# Side-chain variation in a nanobody designed against DivIVA

The starting design is a nanobody (VHH) that sits across the helices of the *Aneurinibacillus* cell division protein DivIVA and reaches an adjoining strand.

Target sequence: MSKKYFTVAEANQLLPMIREEIAALQQIRNEFRQKYLELTTYKKRHVQQAALDTQEEYIFKLESSMEFLEIQAKMHVNNIRNQGAQLKEIEPGLVDFPTIINGEEALLCWREGEEKITHYHGLYDGFAGRKKLE

Starting nanobody: EVQLVESGGGVVQPGGSLRLSCAASGFTFSSYAFSWVRQAPGKGPEWVSWIGISSRLIFYADSVKGRFTISRDNSKNTLYLQMNSLRPEDTALYYCARDFNLLSPSIDSYSSQGTLVTVSS

Structure prediction before any mutation:
């Protein structure tokens, strides 16, 4: 309900958990892409014909597993969002944290691979517009 | 520009029905999963229902199961929520939300502004 504003220290304390959630998301995304390729390849090879029970069952199982991956991904995204952080990208991971700088709202910005948070940007700027803290 | 515009809210008596619509534009509707979420006065958001890309997986919160039906029409870029047997505790602001797409590296979530449903005698 109410918006949380982070200090740099508070946001840095979340990075270990955020890294774990992003790693899980990346794995789920890889599995999803593999199943998507399997599905589209299968459908191309079987374009024409009567719908065989085994073909429909195979497609059903594959599509169902893809939708379960979507649900699992949503759980990991929500774990990050429930802390008040804003997940922007998962490959590479990109996370913003609401903050107040010089009395104005801003976003602390962390990109996967960075040891700690060292940048911020305005609410309507993106990663490309980020500035160093201090 | 991504837009989600809902409609169909209103005042209804207990036991009545309403159908909510969420019209989408500015993106490929068929590539996304969607949710209905509600927020009762003075309470936090409550997830109501979810529908996957293929419409084969559909989930409902226990509080609405058997009474509400989520559906989608990809040819009309529209998400629906049929609400039957409405109760006073269903009174809330209802909004639709687009989930992210796992084929994209970006994690975008978009929500509509919401439409008010009031169930009262």
């Amino acid at each position: 309900m109410s918006k949380k504003y982070f200090t740099v220290a508070e946001a840095n304390q979340l990075l270990p958990m955020i890294r774990e959630e992003i790693a899980a998301l990346q794995q789920i995304r890889n599995e999803f892409r593999q199943k998507y390729l399997e599905l589209t390849t299968y459908k191309k090879r079987h374009v024409q014909q009567a719908a065989l029970d085994t073909q429909e069952e195979y497609i059903f199982k594959l599509e169902s597993s893809m939708e379960f991956l979507e649900i699992q991904a949503k759980m990991h995204v929500n774990n990050i969002r429930n802390q008040g952080a804003q997940l922007k990208e998962i490959e590479p991971g990109l996370v913003d944290f609401p903050t107040i700088i010089n009395g104005e709202e801003a976003l602390l910005c962390w990109r996967e691979g960075e040891e700690k948070i060292t940048h911020y940007h305005g609410l309507y700027d993106g990663f490309a517009g980020r500035k160093k803290l201090e | 520009e991504v837009q989600l515009v809902e409609s169909g809210g209103g005042v209804v008596q207990p036991g009545g029905s309403l159908r909510l619509s969420c019209a989408a534009s500015g993106f490929t509707f068929s590539s996304y999963a969607f949710s209905w979420v509600r927020q009762a006065p003075g309470k936090g958001p409550e997830w109501v229902s979810w529908i996957g890309i293929s419409s084969r997986l559909i989930f409902y919160a226990d509080s609405v199961k058997g009474r509400f039906t989520i559906s989608r029409d990809n040819s009309k870029n529209t998400l629906y929520l049929q609400m039957n047997s409405l109760r006073p505790e269903d009174t809330a602001l209802y909004y639709c939300a687009r989930d992210f797409n796992l084929l994209s590296p970006s994690i975008d979530s978009y929500s509509s502004q919401g439409t008010l449903v009031t169930v009262s005698s």

Numbering is sequential along each chain and follows no antibody scheme. The binder's CDR2 region lies along the target helix from Phe60 to Ile71. Its CDR3 covers the target's Phe32, Tyr36, Ala73, Lys74 and Val77, and pairs its backbone with Lys88 and Ile90.

All structures and binding outcomes described here are computational predictions rather than measurements. Each candidate is compared with the parent sequence, the best design up to that point.

## 1. Leu103 to Met

Binder Leu103 rests against target Phe32 and Tyr36, with a backbone hydrogen bond to Arg29. With Met, predicted binding is essentially unchanged, and the parent sequence is retained. Methionine keeps these contacts and adds Arg33, suggesting that a flexible hydrophobic chain of similar size serves equally well.

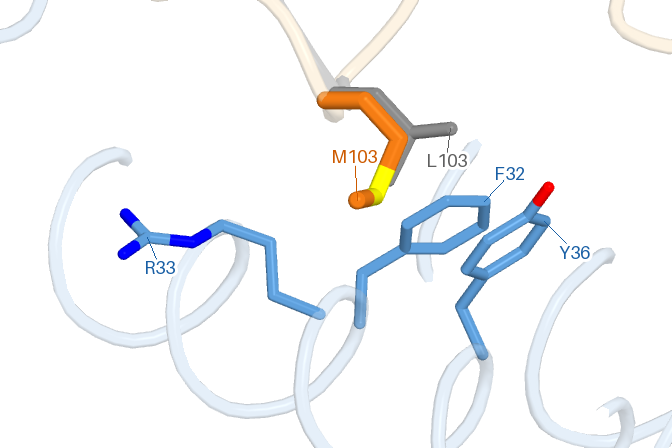
Leu103 to Met, with the old side chain gray, the new one orange, and target Phe32, Arg33 and Tyr36 blue. Each close-up shows one of several predicted models, with close polar atoms joined by dashes; the description keeps to bonds found in a majority of the models.

## 2. Arg56 to Tyr

Binder Arg56 lies against target Phe60 and forms a salt bridge with Glu63. Mutation to Tyr decreases predicted affinity. The candidate cannot be placed reliably, but losing the charge that pairs with Glu63 is a plausible cause.

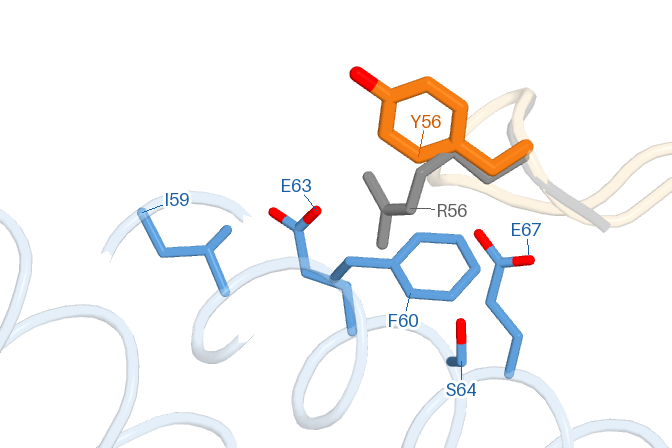
Arg56 to Tyr, overlaid on the parent pose beside target Phe60, Glu63 and Glu67.

## 3. Phe100 to Ile and Ile107 to Ala

Binder Phe100 contacts target Ala73, Lys74 and Val77, while binder Ile107 meets Val77, Leu87 and Ile90 and pairs with the Lys88 backbone. The double mutant has weaker predicted binding. Its pose is uncertain; both mutations remove hydrophobic surface, and their effects cannot be separated.

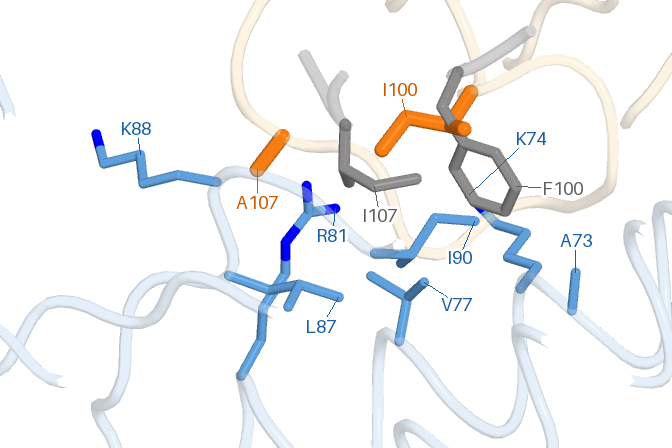
Phe100 to Ile and Ile107 to Ala, overlaid on the parent pose near target Ala73, Val77, Leu87 and Ile90.

## 4. Phe59 to Tyr

This mutation adds a hydroxyl to binder Phe59, which touches target Ile71. Predicted affinity holds steady, so the mutation is not kept. Tyrosine still meets Ile71, and binder Trp47 gains contact with target Lys74. The shared ring probably makes the residues interchangeable.

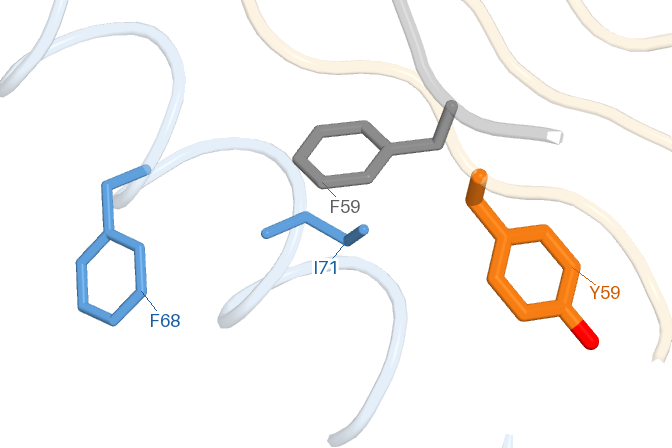
Phe59 to Tyr beside target Phe68 and Ile71.

## 5. Leu57 to Glu

Binder Leu57 sits against target Glu67, Phe68 and Ile71, with a backbone hydrogen bond to Glu67. Predicted binding is weaker with Glu. No dependable pose emerges, although a carboxylate would be expected to repel Glu67 and suit the nonpolar neighbours poorly.

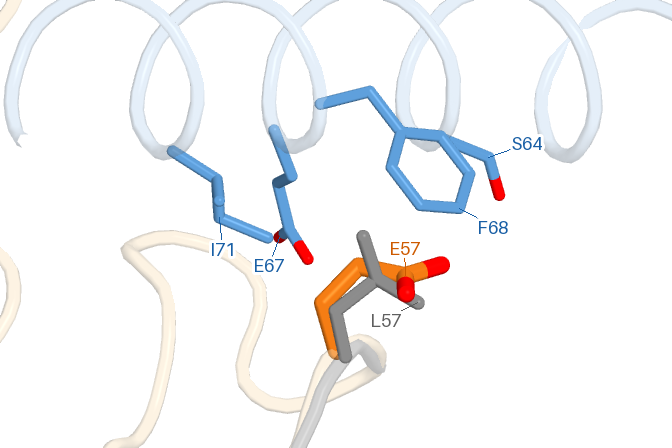
Leu57 to Glu, overlaid on the parent pose beside target Glu67, Phe68 and Ile71.

## 6. Phe100 to Leu

Leucine replaces the binder ring that covers target Ala73, Lys74 and Val77. Predicted affinity decreases. The new contacts are uncertain, but hydrophobicity alone appears insufficient here, perhaps because leucine lacks the ring's broad face.

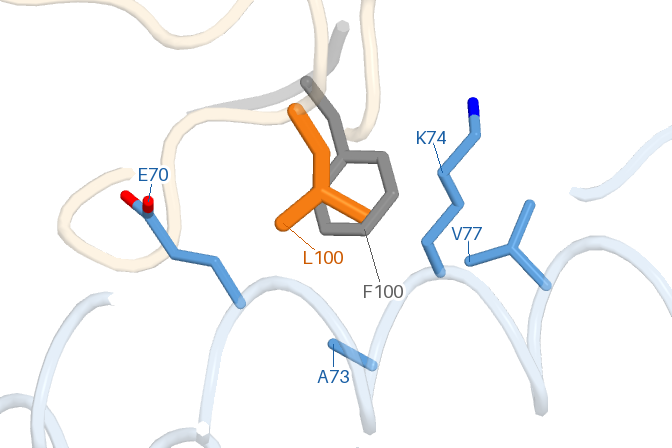
Phe100 to Leu near target Ala73, Lys74 and Val77.

## 7. Leu57 to Lys

Binder Leu57, adjoining target Glu67, Phe68 and Ile71, now becomes Lys. The result is weaker predicted binding, without a reliable pose. Since either charge is unfavourable, lost nonpolar packing is a likelier explanation than repulsion from Glu67 alone.

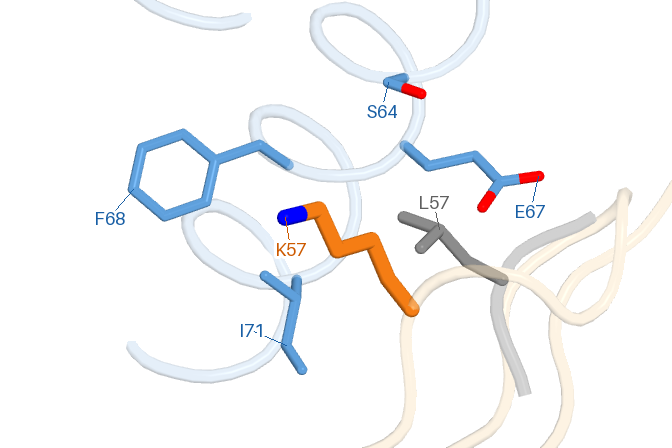
Leu57 to Lys beside target Glu67, Phe68 and Ile71.

## 8. Leu103 to Pro

Proline replaces binder Leu103, which touches target Phe32 and Tyr36 and hydrogen-bonds to Arg29. Affinity is predicted to decrease. The geometry is unresolved, but proline's constrained backbone may distort the stretch of CDR3 that engages Arg29.

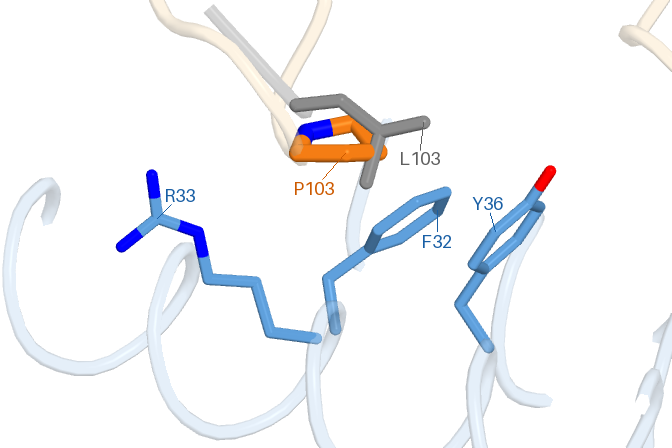
Leu103 to Pro with target Phe32, Arg33 and Tyr36.

## 9. Leu102 to Tyr

Binder Leu102 nestles among target Phe32, Glu70 and Ala73, with a backbone hydrogen bond to Arg29. Tyrosine makes predicted binding weaker. Its placement is uncertain, though a long, rigid ring may not fit this space between helices.

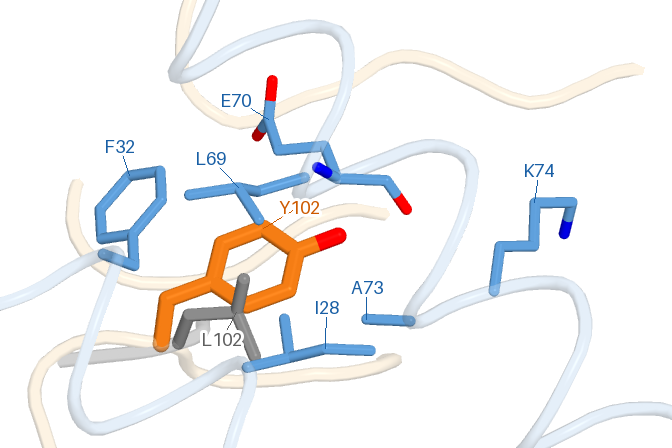
Leu102 to Tyr among target Ile28, Phe32, Glu70 and Ala73.

## 10. Arg56 to Asn

Asparagine replaces the binder arginine that engages target Phe60 and Glu63. Predicted affinity decreases, and the modelled pose is unreliable. A small neutral residue thus fares like the large neutral tyrosine, consistent with a need for arginine's charge and reach.

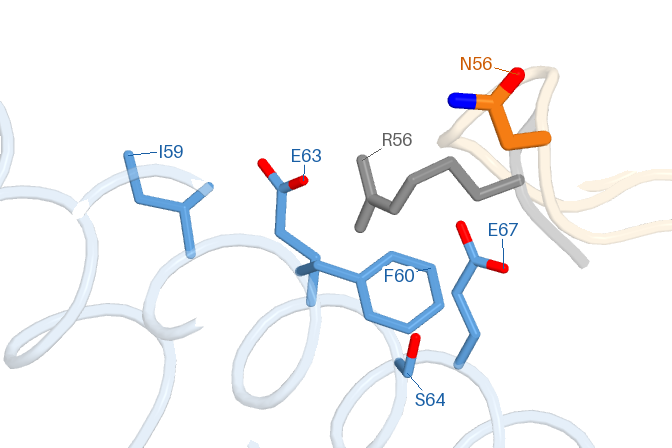
Arg56 to Asn, overlaid on the parent pose beside target Phe60, Glu63 and Glu67.

## 11. Leu103 to Trp

Binder Leu103, lying on target Phe32 and Tyr36, becomes Trp. Binding is predicted to be weaker. No contacts can be assigned with confidence, but the tolerance of methionine suggests that the indole is too bulky or rigid.

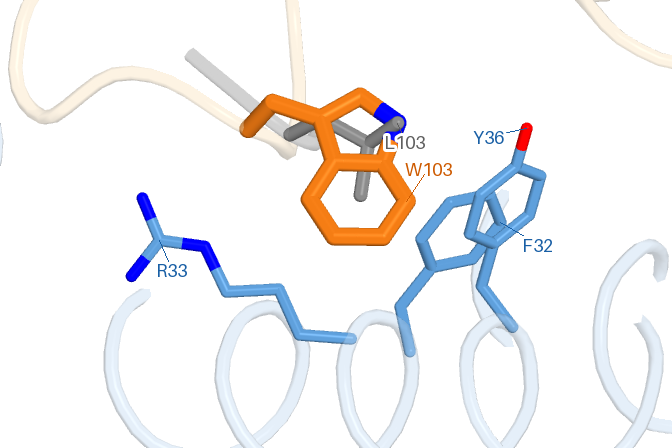
Leu103 to Trp with target Phe32, Arg33 and Tyr36.

## 12. Ser106 to Lys

Binder Ser106 only grazes target Lys88 and Glu89. With Lys, predicted affinity increases, and this candidate becomes the parent sequence. Lysine lies against Glu89, while binder Ile53, Leu102 and Pro105 gain packing with target Glu67, Arg29 and Glu91, respectively. A positive charge probably suits the acidic Glu89 and Glu91, although no salt bridge is modelled.

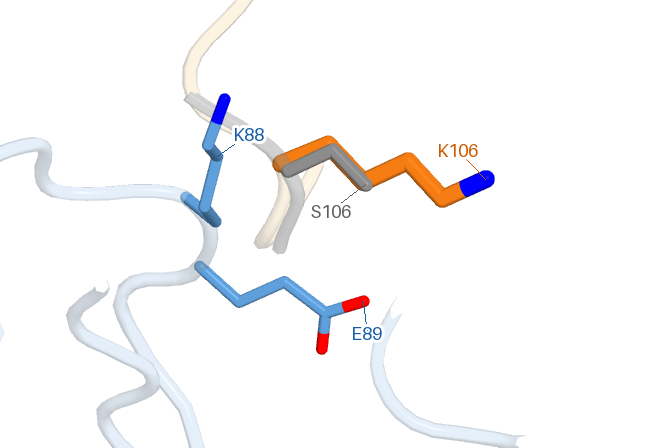
Ser106 to Lys beside target Lys88 and Glu89.

## 13. Arg56 to Asn and Phe100 to Val

Binder Arg56 engages target Phe60 and Glu63, and binder Phe100 covers Ala73, Lys74 and Val77. Mutating both makes predicted binding much weaker and leaves no trustworthy pose. Asn56 is already unfavourable alone, and losing the ring may compound its effect, but Val100 is not tested separately.

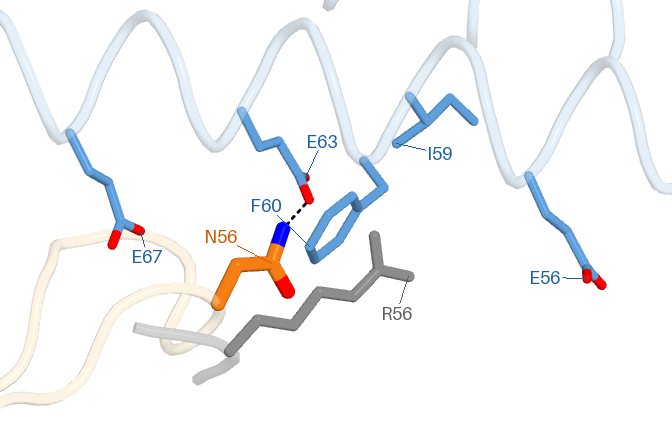
Binder Arg56 to Asn near target Phe60, Glu63 and Glu67.

## 14. Leu57 to Phe and Ser109 to Asp

In the current parent, binder Leu57 touches target Glu67, and binder Ser109 has no persistent partner. Predicted binding is stronger with the two mutations, and both are carried forward. Phe57 meets target Ser64 and Glu67, and Asp109 forms a salt bridge with target Arg81. Binder Ile53 loses its contacts with Glu67, as does binder Ser54 with Glu63. The gain may reflect the broader ring, the charge pair or both.

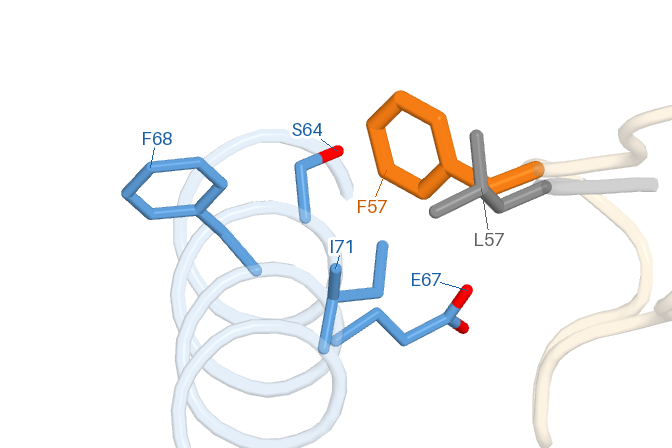
Leu57 to Phe beside target Ser64, Glu67, Phe68 and Ile71.

## 15. Ser54 to Phe

Binder Ser54 makes side-chain and backbone hydrogen bonds with target Glu67. On mutation to Phe, predicted affinity increases greatly, giving a new parent sequence. The backbone bond survives, and the ring settles among target Leu39, Glu63, Met66 and Glu67. Binder Ile53 and Arg56 gain packing with target Phe32 and Glu63, respectively, and binder Ser55 gains a backbone hydrogen bond to Glu67. Burying the nonpolar surface of Leu39 and Met66 probably outweighs the lost hydroxyl.

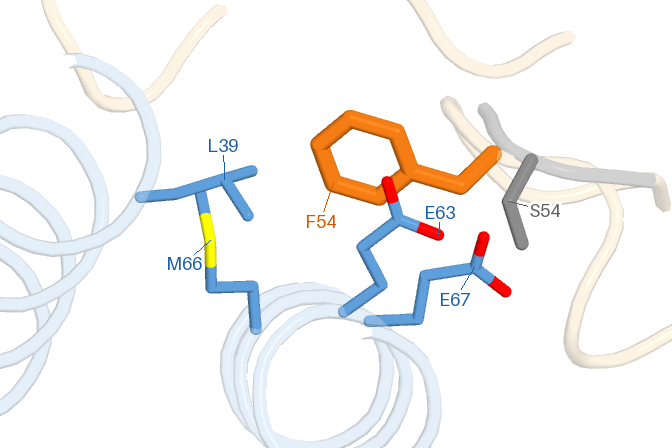
Ser54 to Phe among target Leu39, Glu63, Met66 and Glu67.

## 16. Ile53 to Phe and Phe100 to Tyr

Binder Ile53 touches target Phe32 and Glu70, while binder Phe100 covers Ala73, Lys74 and Val77. Together the mutations leave predicted binding about the same, and neither is kept. Phe53 preserves the packing and adds a backbone hydrogen bond to Glu70, whereas Tyr100 retains only Val77. Binder Asp99 and Leu102 lose packing with target Lys74 and Arg29, respectively. Gains and losses may cancel.

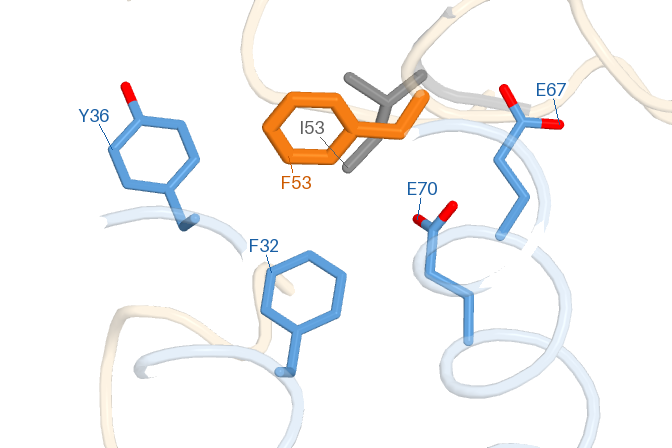
Ile53 to Phe near target Phe32, Tyr36, Glu67 and Glu70.

## 17. Asp99 to Trp

Binder Asp99 lies against target Lys74 and forms a salt bridge with it. Tryptophan makes little difference to predicted affinity, and the parent sequence stands. The indole still contacts Lys74, so packing against the lysine may compensate for the lost charge pair.

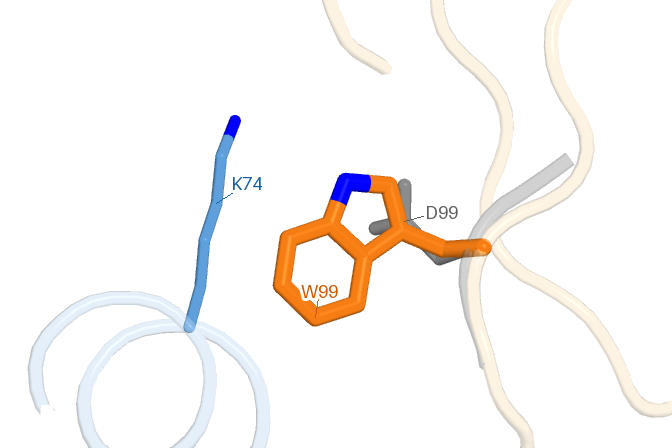
Asp99 to Trp beside target Lys74.

## The resulting design and what the predictions favor

Candidate 15 is the best overall, with much stronger predicted binding than the starting design and a confidently modelled interface. It carries Ser54 to Phe, Leu57 to Phe, Ser106 to Lys and Ser109 to Asp.

Final nanobody: EVQLVESGGGVVQPGGSLRLSCAASGFTFSSYAFSWVRQAPGKGPEWVSWIGIFSRFIFYADSVKGRFTISRDNSKNTLYLQMNSLRPEDTALYYCARDFNLLSPKIDDYSSQGTLVTVSS

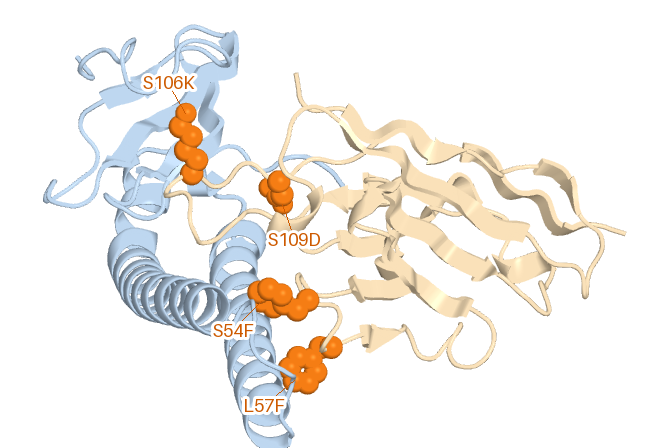
The final complex, with the target pale blue, the binder pale orange and side chains that differ from the start as orange spheres.

Around CDR2, the predictions favor Phe at binder position 54, against target Leu39 and Met66, and Arg at 56, paired with Glu63. Position 57 suits a hydrophobic residue, with Phe reaching target Phe68 and Ile71 in the final complex, and 59 accepts Phe or Tyr.

In CDR3, they favor an aromatic ring at binder position 100, Leu at 102, and Leu or Met at 103, on a loop that keeps its backbone hydrogen bonds to target Arg29, Lys88 and Ile90. Lys at 106 complements target Glu89. Ile at 107 and Asp at 109, the latter facing target Arg81, have support only from paired mutations, while 99 accepts Asp or Trp.

The predictions argue against Tyr or Asn at binder position 56, either charge at 57, smaller aliphatic residues at 100, bulky rings at 102 or 103, and proline at 103.